# Side-chain replacements in a minibinder against an ArsR family regulator

A phenylalanine on a loop of the target, a bacterial ArsR family transcriptional regulator, is the most distinctive residue of the site, and the 82-residue starting minibinder gathers a cluster of side chains around it. All structures and effects described here come from computation, and none from experiment.

Target sequence: MMYRVFGESPTIKIVEWMLANQEFDHAISEIASGTELNIATTKRNFEPLVAHGVVKVSRILRKDSLYVLDLQNRCTKAIIEFDKQIAKCCENEPEDTV

Starting binder sequence: SLLKRLKRIAKKVFIKAVKKVQDEKGYLASDVAKMSEKEFEKETEKAMKEMGIENKKEIKIIKIFVKKIFRKFKKMINPGNQ

Here is the predicted structure of the unmutated complex.
């Protein structure tokens, strides 16, 4: 629920989407489609997540690298905990969306 | 409660079914999301059999929850196809 505090930047959209879909690995094209961002914006905002180890390659399928949240990474764990704490802060607020 | 347990099992069944289809067909998550509910229901049944789920009443309830989870999954993966 980080977007309720920080707004809907492309990076926040990507991270929130991956948190909601963390059970599976995803190609960048799928992340772009799921977040409704164009592919160039997605790639640009995805690069720092790779560089800091928030996401990692899970496998290569045909010619696509598939990514997951790196749950062993210190930054990823901090993001997950932060998202949980923000959700608690928002419990007394109406649902922002729809 | 029984309902909470069956919801938790349904999520595990859903994850197993998706991953099995990905492995067997070389599908991305988005490819699985494009499957019809009837096609995915067959994969749900296979997953439950492999997990040893045999109680007919529980199977019916689990299938209902999996169908709801699959619909949400389709929307999350392919929001432009709604």

This residue, target Phe24, meets Phe14, Ile15, Val18 and Lys19 of binder helix 1 and Phe73 of helix 4. Nearby, binder Lys11 forms a salt bridge with target Glu23. Binder Leu28, Ala29 and Ser30 engage target Glu30, while binder Met76, Ile77 and Pro79 cover a patch comprising target Trp17, Ser33, Gly34 and Glu36.

## Helices 1 and 2 at target Phe24 and Arg62

The variant Q22M+A29P+E54T has a tighter predicted hold on the target than the starting design. At the beginning of binder helix 2, Pro29 gives up alanine's backbone hydrogen bond to target Glu30 but lies against target Phe24, His26 and Glu30, and binder Leu28 gains contact with target Ala27. Binder Met22, like the glutamine before it, only grazes the target in this model, and position 54 makes no steady contact. The proline's packing is a plausible cause, although it is not isolated. This variant becomes the current lead.

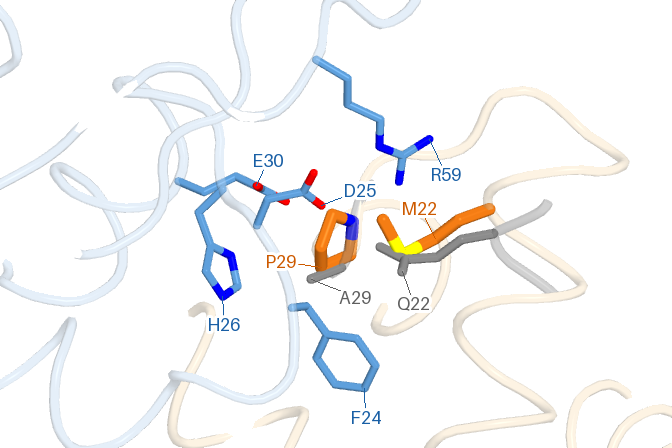
A29P and Q22M near target Phe24, Asp25, His26, Glu30 and Arg59, with old side chains gray, new ones orange and target residues blue. Dashes in these pictures mark polar contacts in a single prediction; a bond that most other predictions lack is treated as absent in the text.

Carrying L2F+D31E, the binder forms a stronger predicted interaction than the current lead. In helix 2, Asp31 has no steady partner, whereas glutamate, one methylene longer, forms a salt bridge with target Arg62. Binder position 2 stays off the interface, so the added reach is the likelier explanation. Both replacements are carried forward.

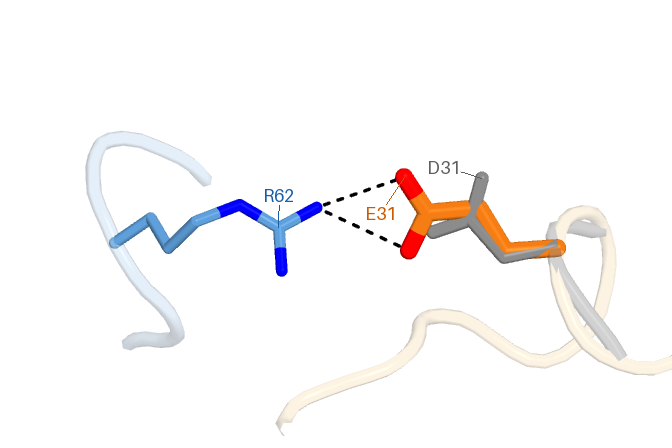
D31E beside target Arg62.

## The binder loops and adjoining helices

Predicted affinity following Y27T+P79A decreases sharply. In the binder's C-terminal loop, Ala79 loses the proline's packing against target Gly34 and Glu36. In the loop after helix 1, Thr27 no longer brushes target Arg62, and the salt bridge from binder Glu31 disappears. Either smaller side chain could be responsible.

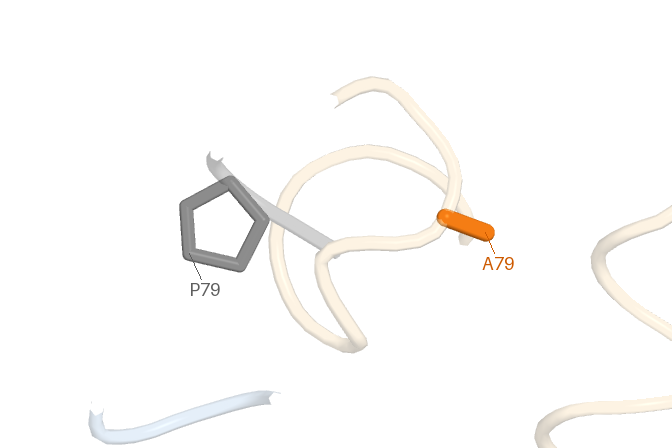
P79A, with the earlier binder laid onto the new pose and no target residue close enough to draw.

Introduced into the current lead, M22D+Y27F+E31D is a large setback for predicted binding. The variant cannot be placed reliably on the target, so only the old contacts offer clues. Binder Met22 rests against target Phe24 in the current lead, where a carboxylate would probably be unfavorable, and E31D shortens the side chain that reaches target Arg62.

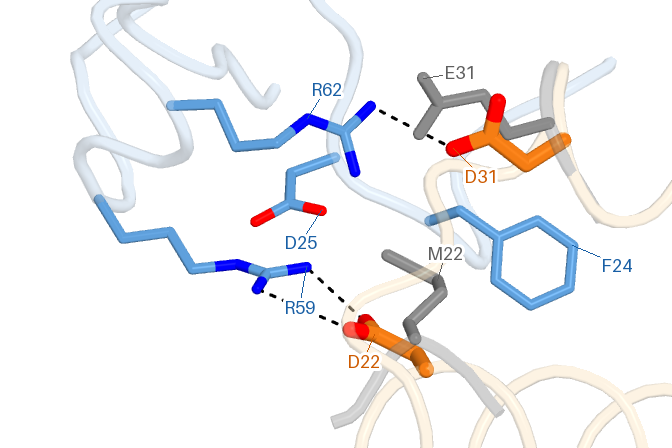
M22D and E31D with target Phe24, Asp25, Arg59 and Arg62.

The change P79K+G80K loosens the binder's modelled hold. Binder Lys79 still meets target Gly34 and Glu36. Lys80 goes beyond glycine's light touch on target Glu36, adding packing and a hydrogen bond to the backbone of target Leu37. However, binder Asn78 loses its hydrogen bond to target Ser33. Replacing proline and glycine together may alter the loop's shape at a cost that the new contacts do not repay.

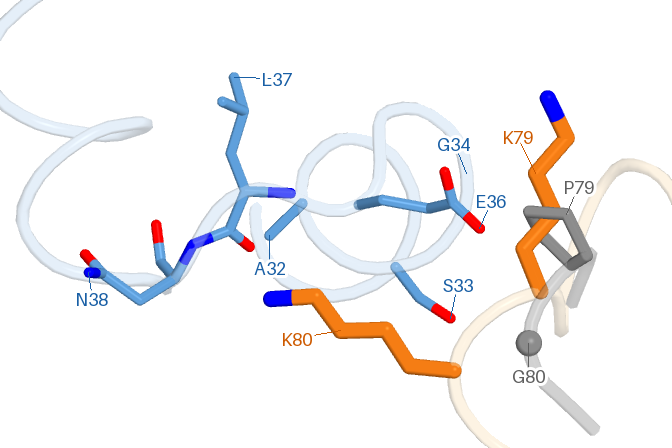
P79K and G80K near target Ser33, Gly34, Glu36 and Leu37.

With F14L+L28W+I77F, the computed interaction is weaker than that of the current lead. Binder Leu14 scarcely reaches target Phe24, suggesting a loss of useful aromatic packing. Binder Trp28 trades target Leu61 for Asp64, and Phe77 gains target His26 and Glu30 but loses the backbone hydrogen bond to Gly34. A new salt bridge from binder Asp23 to target Arg59 evidently does not compensate.

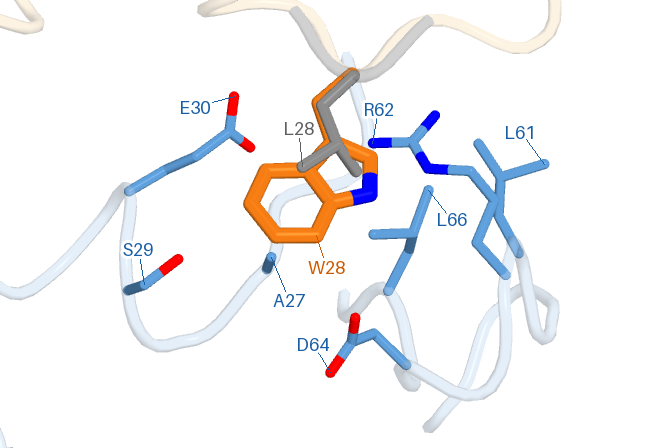
L28W among target Ala27, Glu30, Leu61, Asp64 and Leu66.

Predicted affinity is maintained following K11R+G80N. Arginine preserves the salt bridge from binder helix 1 to target Glu23, so either positive side chain appears to serve. Binder Asn80 loses only a marginal contact with target Glu36. The current lead is retained.

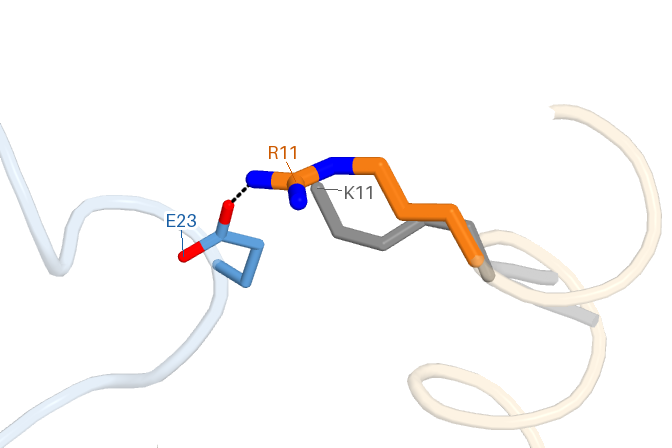
K11R beside target Glu23.

G26A+I77L+P79Y is a setback for modelled binding. Binder Ala26 keeps glycine's backbone hydrogen bond to target Arg62. Binder Leu77 still meets target Trp17 but loses the backbone hydrogen bonds to Ser33 and Gly34, while binder Tyr79 hydrogen-bonds to target Glu36 and leaves Gly34. Binder Asn78 also releases target Ser33, suggesting that this whole segment is less well seated.

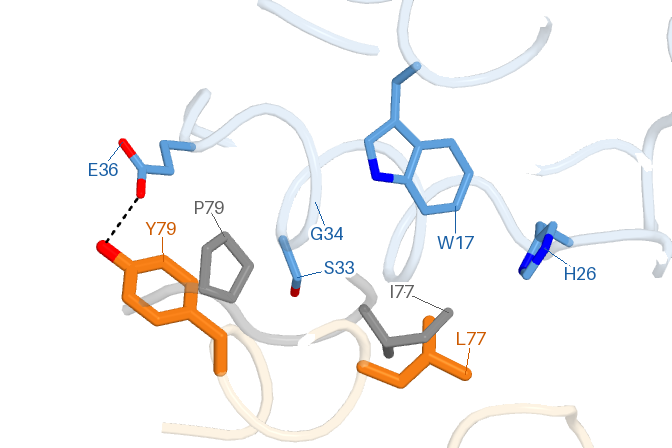
I77L and P79Y with target Trp17, His26, Ser33, Gly34 and Glu36.

The effect of L28K+E31K is a looser predicted hold. Binder Lys28 gains a salt bridge with target Asp64 but gives up leucine's packing on Ala27 and Leu61. Reversing the charge at binder position 31 removes the salt bridge to target Arg62, which also loses its hydrogen bond to binder Gly26. Repulsion of the arginine and reduced nonpolar packing may both contribute.

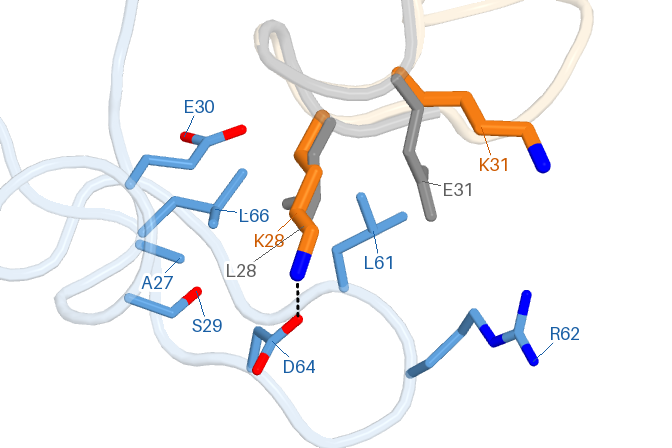
L28K and E31K near target Ala27, Glu30, Leu61, Arg62 and Asp64.

## Helix 3 and the edge at target Ser33

Carrying M48L, the binder matches the current lead in predicted interaction strength. Neither side chain at this helix 3 position makes steady contact with the target, and the conservative replacement is not carried forward.

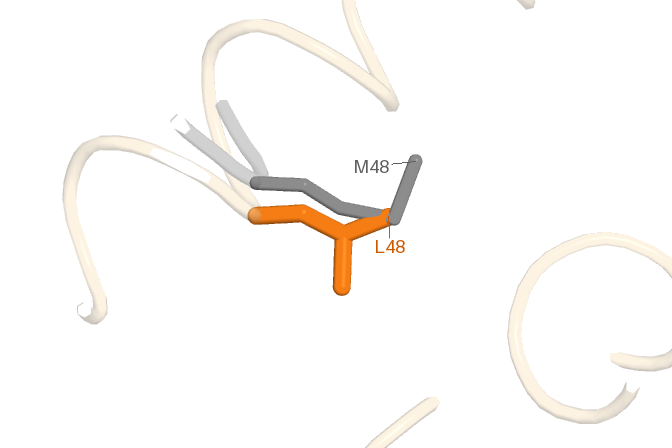
M48L, with no target residue close enough to draw.

Computed affinity increases following N78F. In the binder's C-terminal loop, Asn78 hydrogen-bonds to target Ser33, whereas Phe78 only skims it. Packing is also lost between binder Leu28 and target Glu30, and between binder Ile77 and target Trp17. The contacts do not explain the gain, but this single replacement shows that the asparagine's hydrogen bond is dispensable in the model. The variant becomes the current lead.

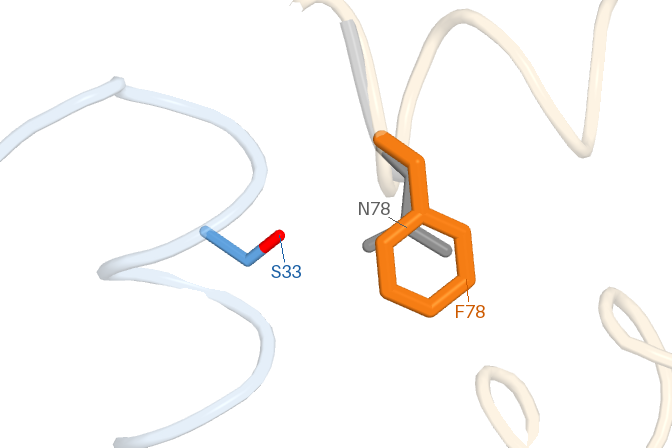
N78F beside target Ser33.

## The surface around target Phe24 and Glu30

Introduced into this binder, F14W+L28M is neutral for predicted binding and is not adopted. Binder Trp14 keeps an aromatic ring against target Phe24. Binder Met28 retains leucine's contacts with target Ala27, Leu61, Asp64 and Leu66 and adds Glu30, consistent with a patch that accepts a flexible, nonpolar chain of similar size.

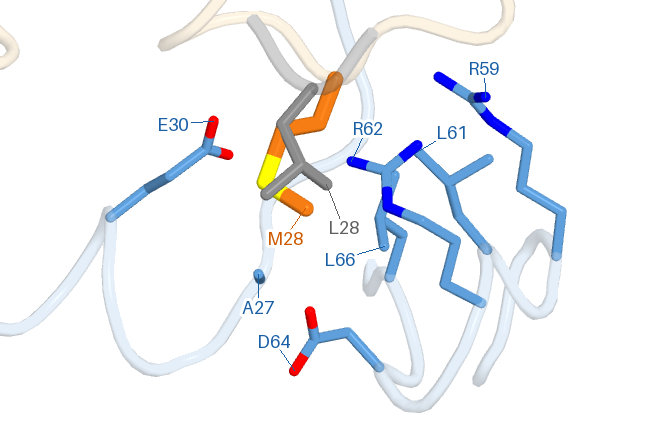
L28M among target Ala27, Glu30, Leu61, Asp64 and Leu66.

The change V18L+L28F+F73Y makes the modelled hold much looser. Binder Leu18 and Tyr73 still contact target Phe24, and Phe28 adds target Arg62 to leucine's partners, but binder Pro29 loses its contact with Phe24. The larger side chains may crowd the interface, although the contacts alone hardly account for so large a decline.

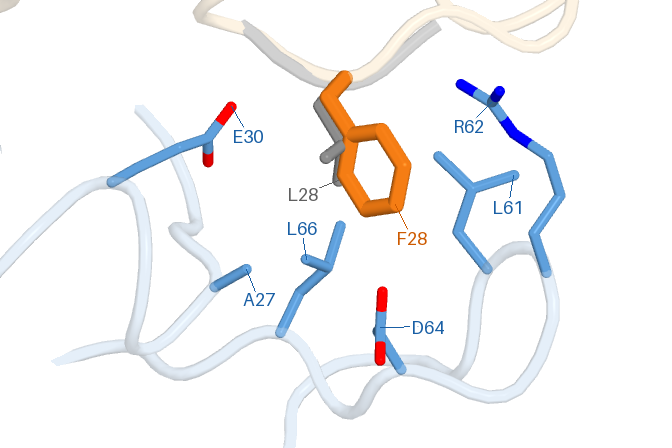
L28F among target Ala27, Glu30, Leu61, Arg62, Asp64 and Leu66.

With S30D, the predicted interaction is far weaker than that of the current lead, and no reliable binding arrangement emerges. Ser30, near the start of binder helix 2, hydrogen-bonds to target Glu30 through both backbone and side chain. Aspartate removes the hydroxyl donor and would bring two negative charges together, a likely reason for the loss.

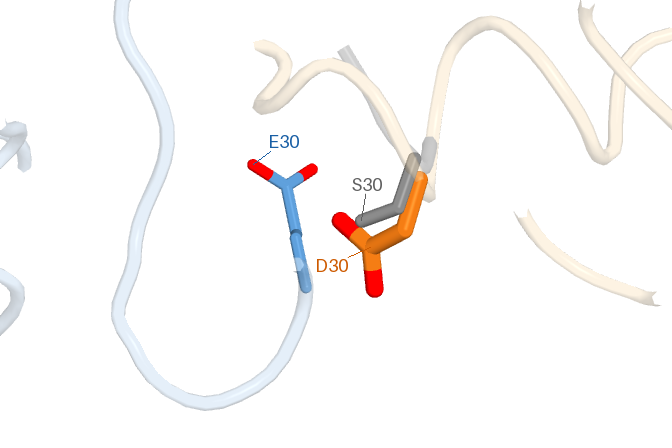
S30D beside target Glu30, with the variant laid onto the earlier design's pose.

Expected affinity falls steeply following Y27H+P29Y. Binder His27 remains peripheral, like the tyrosine it replaces. Binder Tyr29 keeps proline's partners and extends to target Trp17 and Asn21, adding hydrogen bonds. Meanwhile, binder Lys11, Leu28 and Phe73 lose packing against target Glu23, Ala27 and Phe24, respectively. The bulky ring may win its contacts by displacing those of its neighbors.

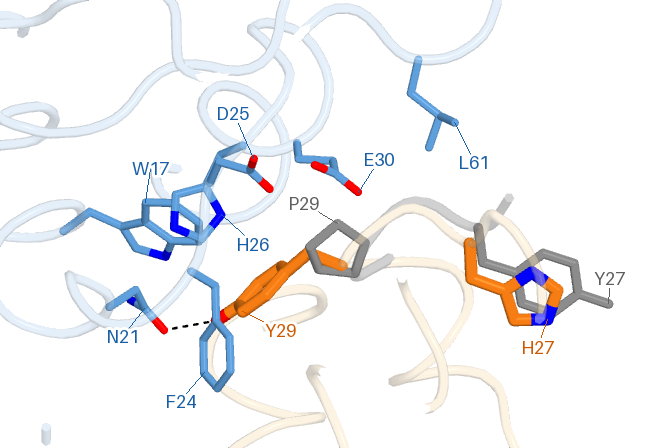
P29Y and Y27H with target Trp17, Asn21, Phe24, His26, Glu30 and Leu61.

L28D+S30T is a severe setback for computed binding and leaves the binder's placement uncertain. Binder Asp28 would put a charge where leucine meets nonpolar target residues and acidic Asp64. Binder Thr30 keeps a hydroxyl, but its extra methyl could disturb the fit to target Glu30. The two effects cannot be separated.

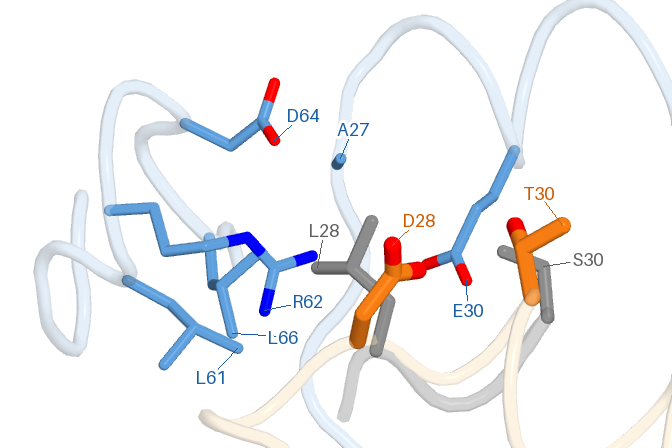
L28D and S30T near target Glu30, Leu61, Asp64 and Leu66, with the variant laid onto the earlier design's pose.

P29V+F78L leaves the predicted hold neither tighter nor looser. Binder Val29 keeps contact with target Phe24 and, unlike proline, can donate a backbone hydrogen bond to Glu30, perhaps offsetting lost packing. Binder Leu78 loses the faint contact with target Ser33. Elsewhere, binder Lys11 loses its salt bridge to target Glu23, while binder Ile77 regains target Trp17. The current lead stands.

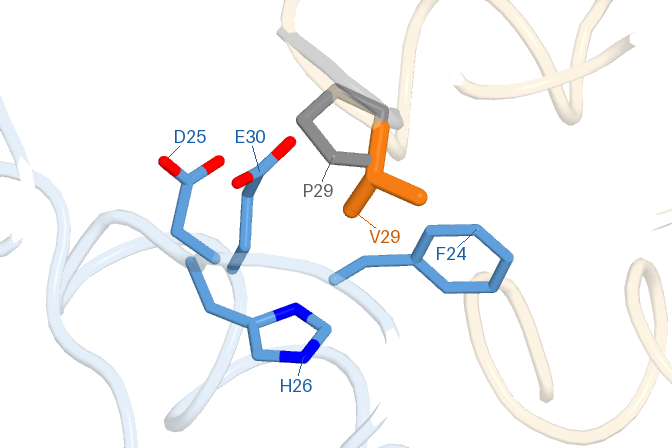
P29V with target Phe24, Asp25, His26 and Glu30.

## The interface as a whole

The best design is the N78F variant, which carries L2F+Q22M+A29P+D31E+E54T+N78F overall. It is predicted to bind far better than the starting design, and its interface is modelled with confidence.

Final binder sequence: SFLKRLKRIAKKVFIKAVKKVMDEKGYLPSEVAKMSEKEFEKETEKAMKEMGITNKKEIKIIKIFVKKIFRKFKKMIFPGNQ

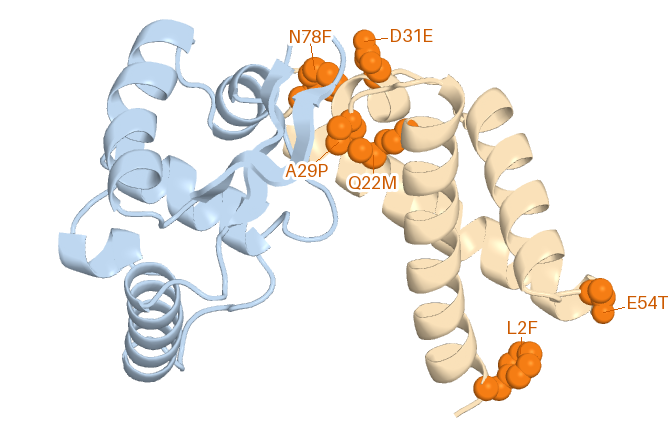
The final complex, with the target pale blue, the binder pale orange and side chains that differ from the start as orange spheres.

The predictions favor a largely nonpolar enclosure for target Phe24, formed by binder positions 14, 15, 18, 19, 22, 29 and 73, with an aromatic ring at 14 and a compact proline or valine at 29. Beside it, they favor leucine or methionine at binder position 28, serine at 30 to hydrogen-bond with target Glu30, and glutamate at 31 to reach target Arg62. Lysine or arginine suits binder position 11, although its salt bridge appears dispensable. Near the binder's C-terminus, the preferred designs keep Ile77 and Pro79 against target Ser33, Gly34 and Glu36, and phenylalanine outperforms asparagine at 78 for reasons that remain unclear.

The predictions argue most directly against aspartate at binder position 30. Less certainly, because the evidence comes from combined replacements, they disfavor charged or aromatic residues at 28, aspartate at 22, tyrosine at 29, lysine at 31 and the removal of Tyr27 or Pro79. Larger side chains often add contacts here while lowering predicted affinity, so each new contact has to be weighed against what the rest of the interface loses.